Minibinder design against endoribonuclease YbeY

The target was endoribonuclease YbeY from Candidatus Komeilibacteria.

Target sequence: MTFRMSALPRGLQAREVRRLASYLTRKLRLSGEISIAFVPPRRMQQLNYAYRGKRTATDVLSFSFRNADSRLLPRHFQNKNERGEILFCARELYLRARKNSMTMPRYFYLLLIHSVLHLQGFDHETNRDAVRMEKKEAVFLAGFAPLLPEAAALKLERKAVRLKQQTRKKSLTSGRGVTGFAVAHR

Starting binder sequence: MYREMERLASAMIERARADEEMVGMLRDFREFVRRAAEKPPSPEEKQAILVMMMWLSPRFARVMLEHGLYDEETERRLDELHRLYLRLRQ

A model of the two together, with the target as the first chain:
Amino acid sequence: MTFRMSALPRGLQAREVRRLASYLTRKLRLSGEISIAFVPPRRMQQLNYAYRGKRTATDVLSFSFRNADSRLLPRHFQNKNERGEILFCARELYLRARKNSMTMPRYFYLLLIHSVLHLQGFDHETNRDAVRMEKKEAVFLAGFAPLLPEAAALKLERKAVRLKQQTRKKSLTSGRGVTGFAVAHR
Amino acid sequence: MYREMERLASAMIERARADEEMVGMLRDFREFVRRAAEKPPSPEEKQAILVMMMWLSPRFARVMLEHGLYDEETERRLDELHRLYLRLRQ
Repeated sequence: MTFRMSALPRGLQAREVRRLASYLTRKLRLSGEISIAFVPPRRMQQLNYAYRGKRTATDVLSFSFRNADSRLLPRHFQNKNERGEILFCARELYLRARKNSMTMPRYFYLLLIHSVLHLQGFDHETNRDAVRMEKKEAVFLAGFAPLLPEAAALKLERKAVRLKQQTRKKSLTSGRGVTGFAVAHR
Repeated sequence: MYREMERLASAMIERARADEEMVGMLRDFREFVRRAAEKPPSPEEKQAILVMMMWLSPRFARVMLEHGLYDEETERRLDELHRLYLRLRQ
């Protein structure tokens, strides 16, 4: 398995990104090539518009090169050893990491795991599939980069709980069945 | 429109000439759209052109970044590709 990477933005260490790539290759038995690059915000916005119809930049886009019908495609567009391309926008990574109370490297690791699972064909068409995928992402992230000593881990958990409570409170008018936070981290 | 795609592919080939795989993809695309300019493509051929443009866009951006060639000209070529893609897709 080969991960082909362009230059990394400030805050990401090549050694750690290569270590994550090796970890995912082993855990998922990956084969072929996945390419990773960081594009400017304007380019991300254009790609997001072209392929998803959304006029905003996003933090990551994944391009799978599986073909439904390749009979007309010329030789250089035929399926080969290539699995896909993952394009990130560093500006959006920084902004969204802060919004989610995560360090930028940890947020990037989460998104790279997510993107690789997506390229492997993990589907989240339903709410159950999405929850399954999120749990799998969390397990891989914890195995790759266990949280820091107890004090640091507790700080990150308290921030995540506050964000979820704020979002839930803002979106709920009925206040029904919100016991999920009662079981978090005891 | 297909003549524009052909000219765009030629400009992109010149930029990517150090990358044999990228040149191969762009040459294949260029020949395909050259034929489409001479004889109206079937619906299946139009779909193939759209698929090729979807692959070329992120790939060209990545290749230009890898070679240290991602500049204003690269941005202009990708913008043109995006515009032609949307035009053909309608």

All structures and changes in binding described here were computational predictions, not laboratory measurements.

Step 1 changed D to Y at position 79, in the binder's fourth helix, where the aspartate formed salt bridges with target R42 and R43. With this mutation, the modelled complex appeared far less stable than the starting design, which remained the current lead. The tyrosine found no steady partner, and binder H82 lost its hydrogen bond to target Q46. Removing the negative charge beside the arginines probably loosened this helix.

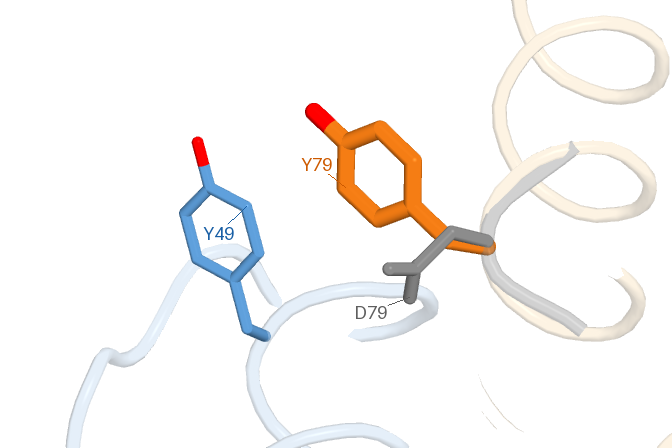
D to Y at position 79 near target Y49, with the old binder laid onto the new pose (old side chain gray, new one orange, target residues blue). Throughout, dashed lines are the polar contacts of just the one model drawn; some don't hold up in repeat predictions, and the text doesn't count them.

Step 2 changed S to V at position 57, in the third helix, where the serine only grazed target L47 and Y51. Set against the current lead, the variant's predicted binding was about the same, and it was not kept. Valine made equally marginal contact, so its extra hydrophobic surface apparently went unused.

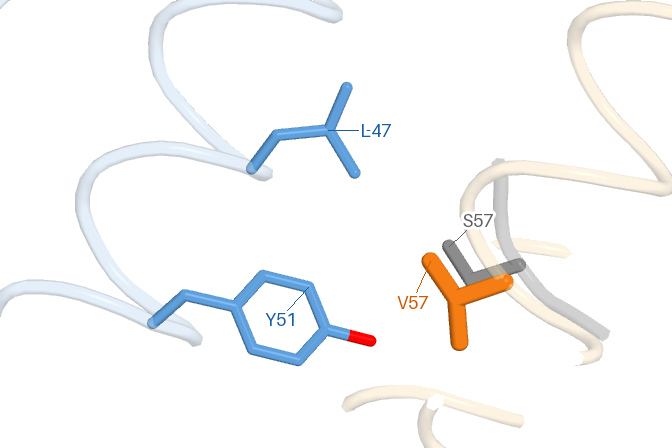
S to V at position 57, with target L47 and Y51.

Step 3 changed D to G at position 79, replacing the partner of target R42 and R43. The prediction marked this as a much worse binder, and it was dropped. Glycine hardly reached R43, and binder E75 also lost its salt bridge to that arginine. Since both a large and a tiny replacement fared badly, the missing charge was the likeliest common cause.

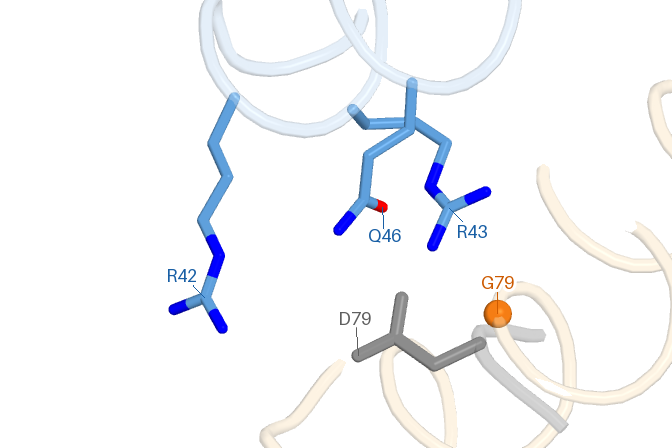
D to G at position 79, with target R42, R43 and Q46.

Step 4 changed L to M at position 78, in the fourth helix, where the leucine lay against target R43. This binder was expected to bind about as tightly as the current lead, which stayed in place. Methionine kept the contact, suggesting that either hydrophobic side chain could cover the arginine's aliphatic stem.

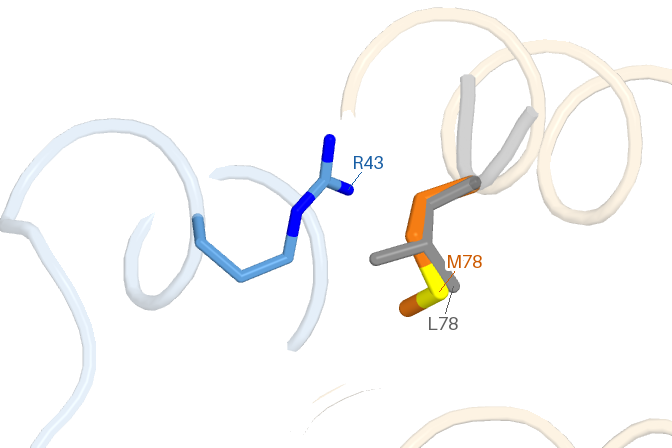
L to M at position 78, with target R43.

Step 5 changed P to E at position 58, in the third helix, where the proline rested on target F63 and L87. The result was a large loss in predicted affinity, and the mutation was discarded. Glutamate touched target L47 and F63 but sat close to the like charge of target E85, while binder E75 lost its bonds to target R43. A charged group probably suited this largely hydrophobic patch poorly.

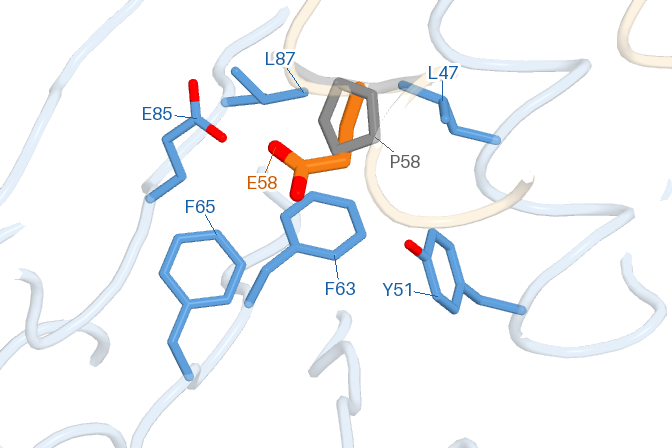
P to E at position 58, with target L47, Y51, F63, F65, E85 and L87.

Step 6 changed E to Y at position 66, in the third helix, where the glutamate formed a salt bridge with target R4. The modelled complex appeared more stable, and this design became the current lead. Tyrosine lay against target R4, M5, S6 and I36 and hydrogen-bonded to the backbone of R4, M5 and I36. This broader fit along the target's strands plausibly outweighed the lost ion pair.

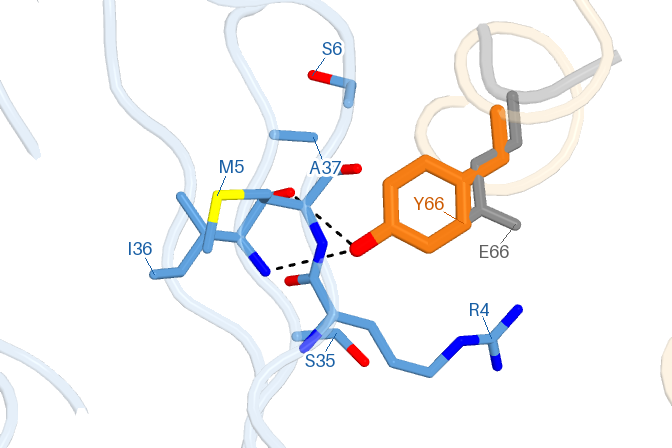
E to Y at position 66, with target R4, M5, S6, S35, I36 and A37.

Step 7 changed V to T at position 51, in the third helix, where the valine touched target L73. Predicted binding was indistinguishable from that of the current lead, so valine stayed. Threonine preserved the contact, probably because it has nearly the same branched shape.

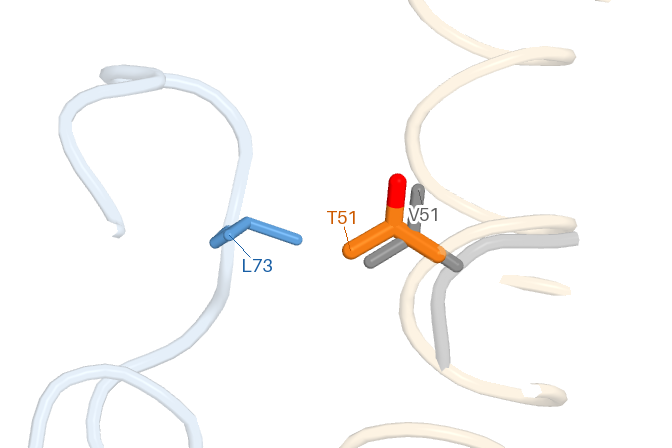
V to T at position 51, with target L73.

Step 8 changed Y to L at position 70 and Y to E at position 85. Binder Y70, in a loop, rested on target P40 and hydrogen-bonded to R43, while binder Y85, in the fourth helix, brushed target A50. The pair was predicted to give a far worse binder and was set aside. The pose shifted: the leucine met target Q46 and L47, the glutamate had no steady contact, and binder M54 came away from target Y51. Y70 may have helped fix the binder's orientation, but neither mutation was tested alone.

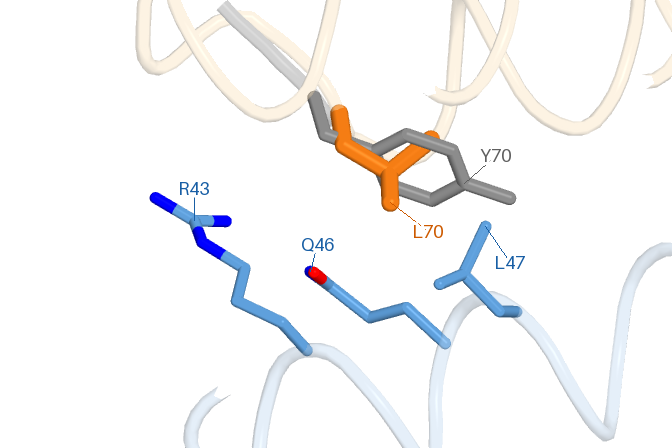
Y to L at position 70, with target R43, Q46 and L47 and the old binder laid onto the new pose.

Step 9 changed M to L at position 25 and L to I at position 86. Binder M25, in the second helix, lay on target H76 and F77, and binder L86, in the fourth, only skimmed target Y49. The variant was expected to bind about as tightly as the current lead and was not adopted. Both replacements reproduced the old contacts, as might be expected of swaps between similar hydrophobic residues.

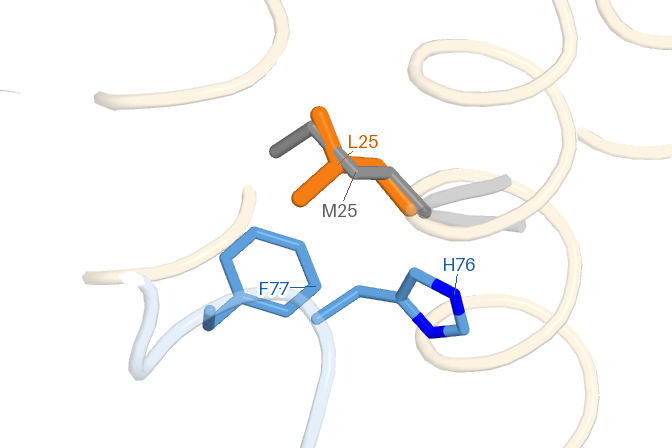
M to L at position 25, with target H76 and F77.

Step 10 changed R to Y at position 62 and L to N at position 78. Binder R62, in the third helix, touched target S35 and A37 and formed a salt bridge with E85, though it sat near the positive R4. Binder L78 lay against target R43. Predicted affinity fell sharply, and neither mutation was kept. The tyrosine hydrogen-bonded to target R4 and S35, and the asparagine still touched R43, but salt bridges from binder position 62 to target E85 and from binder R59 to target E82 disappeared. Weaker charge pairing may explain the fall, although the polar residue at 78 could also have contributed.

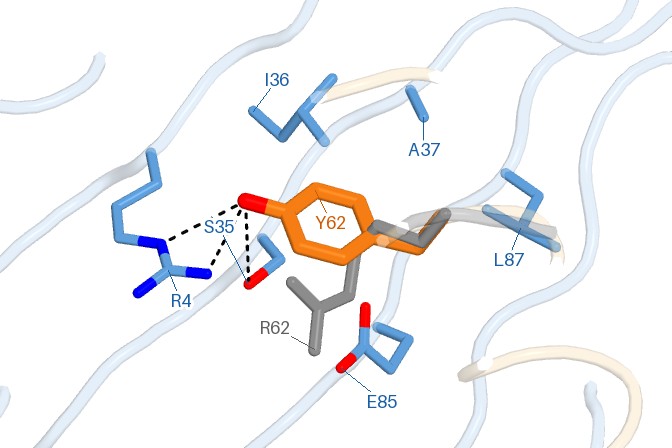
R to Y at position 62, with target R4, S35, I36, A37, E85 and L87.

Step 11 changed W to L at position 55 and P to K at position 58, both in the third helix. The tryptophan lay against target F65 and F77, and the proline against target L47 and F63. The modelled complex appeared far less stable than the current lead, which was retained. Both new residues still reached those partners, but binder Y66 lost its hold on target R4 and M5. A smaller side chain at 55, another charge at 58, or both could have been responsible.

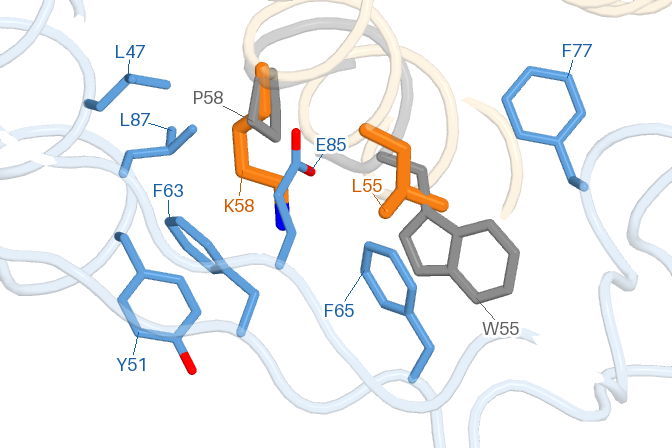
W to L at position 55 and P to K at position 58, with target L47, Y51, F63, F65, F77, E85 and L87.

Step 12 changed W to R at position 55, replacing the ring that lay against target F65 and F77. Predicted binding was inferior to that of the current lead, so tryptophan stayed. Arginine touched both phenylalanines and hydrogen-bonded to the F77 backbone, yet binder Y66 again slipped from target R4 and M5. The broad aromatic ring probably seated this helix better than either replacement.

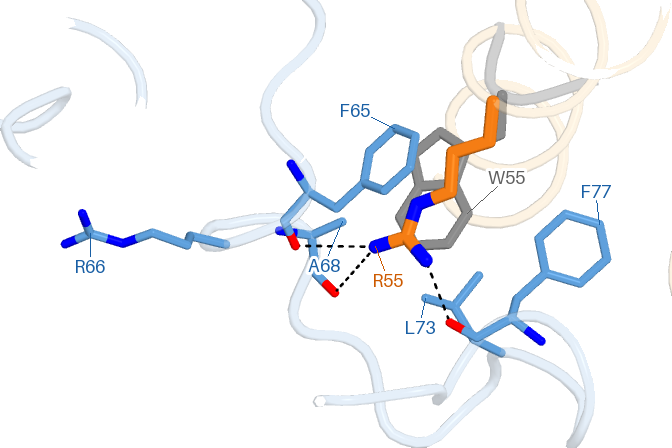
W to R at position 55, with target F65, R66, A68, L73 and F77.

Step 13 changed M to L at position 52 and H to N at position 82. Binder M52, in the third helix, contacted target P74 and F77, while binder H82, in the fourth, contacted target Y49 and A50. The prediction indicated a better binder, which became the current lead. Leucine kept the methionine's partners, and asparagine touched only A50. Elsewhere, binder D28, M54 and S57 gained contact with target F77, A182 and Y51, respectively. The binder may have settled more snugly, but the local contacts did not explain the gain, and neither mutation could be credited alone.

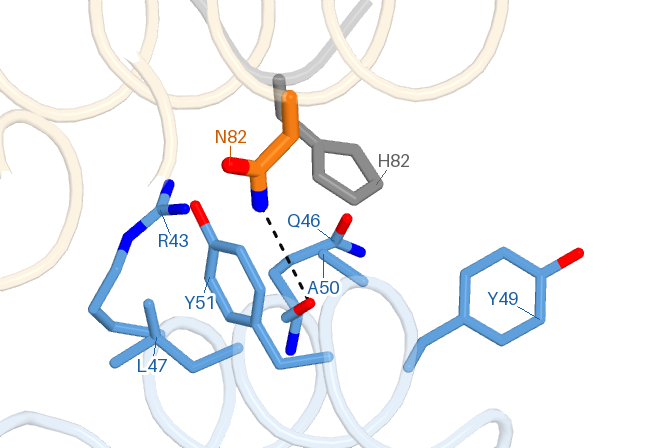
H to N at position 82, with target R43, Q46, L47, Y49, A50 and Y51.

Step 14 changed V to T at position 51 and Y to E at position 66. Binder V51 touched target L73 and F181, while binder Y66 lay along target R4, M5 and S6 and hydrogen-bonded to the backbone of R4 and I36. This variant was expected to bind about as tightly as the current lead and was not carried forward. Threonine kept only L73, and glutamate restored the salt bridge to R4. Given step 6, the tyrosine's advantage may have depended on the surrounding sequence.

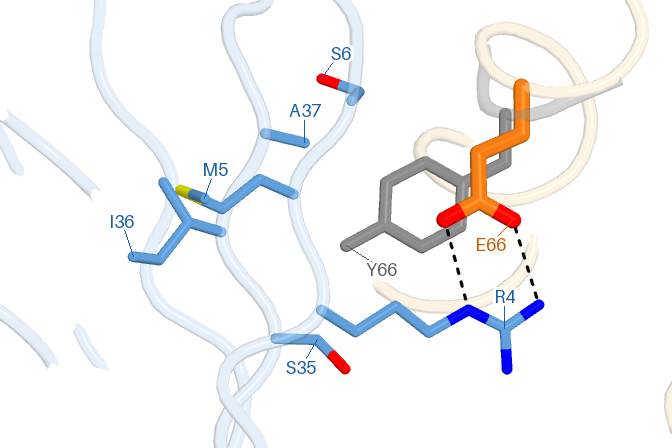
Y to E at position 66, with target R4, M5, S6, S35, I36 and A37.

Step 15 changed R to F at position 59 and Y to L at position 85. Binder R59, in the third helix, lay on target F65 and formed salt bridges with E82 and E85, while binder Y85 touched target Y51. Predicted affinity dropped, and the current lead stood. Phenylalanine still touched target F65 and E85 but could form no salt bridges, and leucine had no steady contact. Either loss could have accounted for the drop.

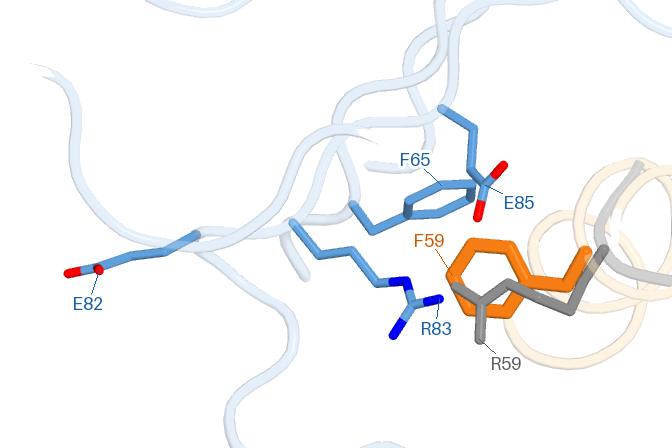
R to F at position 59, with target F65, E82, R83 and E85.

The best design came from step 13 and was predicted to bind better than the start. It carried M to L at position 52, E to Y at position 66 and H to N at position 82.

Final binder sequence: MYREMERLASAMIERARADEEMVGMLRDFREFVRRAAEKPPSPEEKQAILVLMMWLSPRFARVMLYHGLYDEETERRLDELNRLYLRLRQ

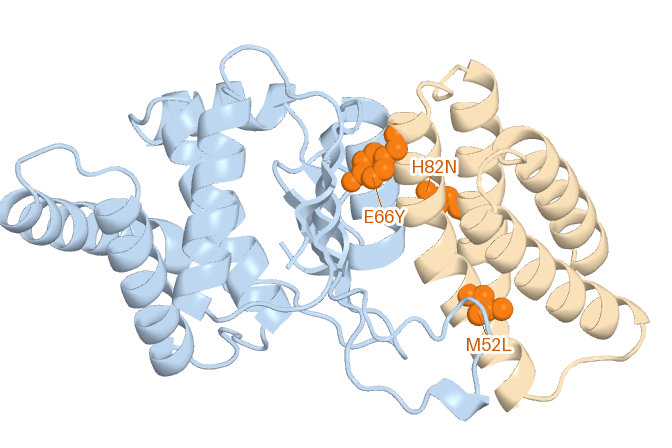
The whole final complex, with the target pale blue, the binder pale orange and the side chains that differ from the start shown as orange spheres.

Overall, the predictions favored a hydrophobic center flanked by matched charges. In the center, binder M25, L52, W55 and L56 gathered around target F77, with tryptophan preferred at 55, and binder P58 rested on target F63 and L87. On one flank, the acidic binder residues E75 and D79 paired with target R42 and R43, and the evidence was clearest for D79. On the other, binder R59 and R62 met the acidic patch of target E82 and E85. Those arginines and the Y70 in the binder's loop seemed worth keeping, though each was replaced only alongside another mutation.

Tyrosine at binder position 66 suited the target strand around R4, although glutamate did about as well in one later combination. Leucine at 52 and asparagine at 82 were favored as a pair, and modest swaps at 25, 51, 57, 78 and 86 made little predicted difference. The predictions argued against removing the acid at 79, placing a charge at 55 or 58, or trading the salt bridges at 59 and 62 for aromatic contact.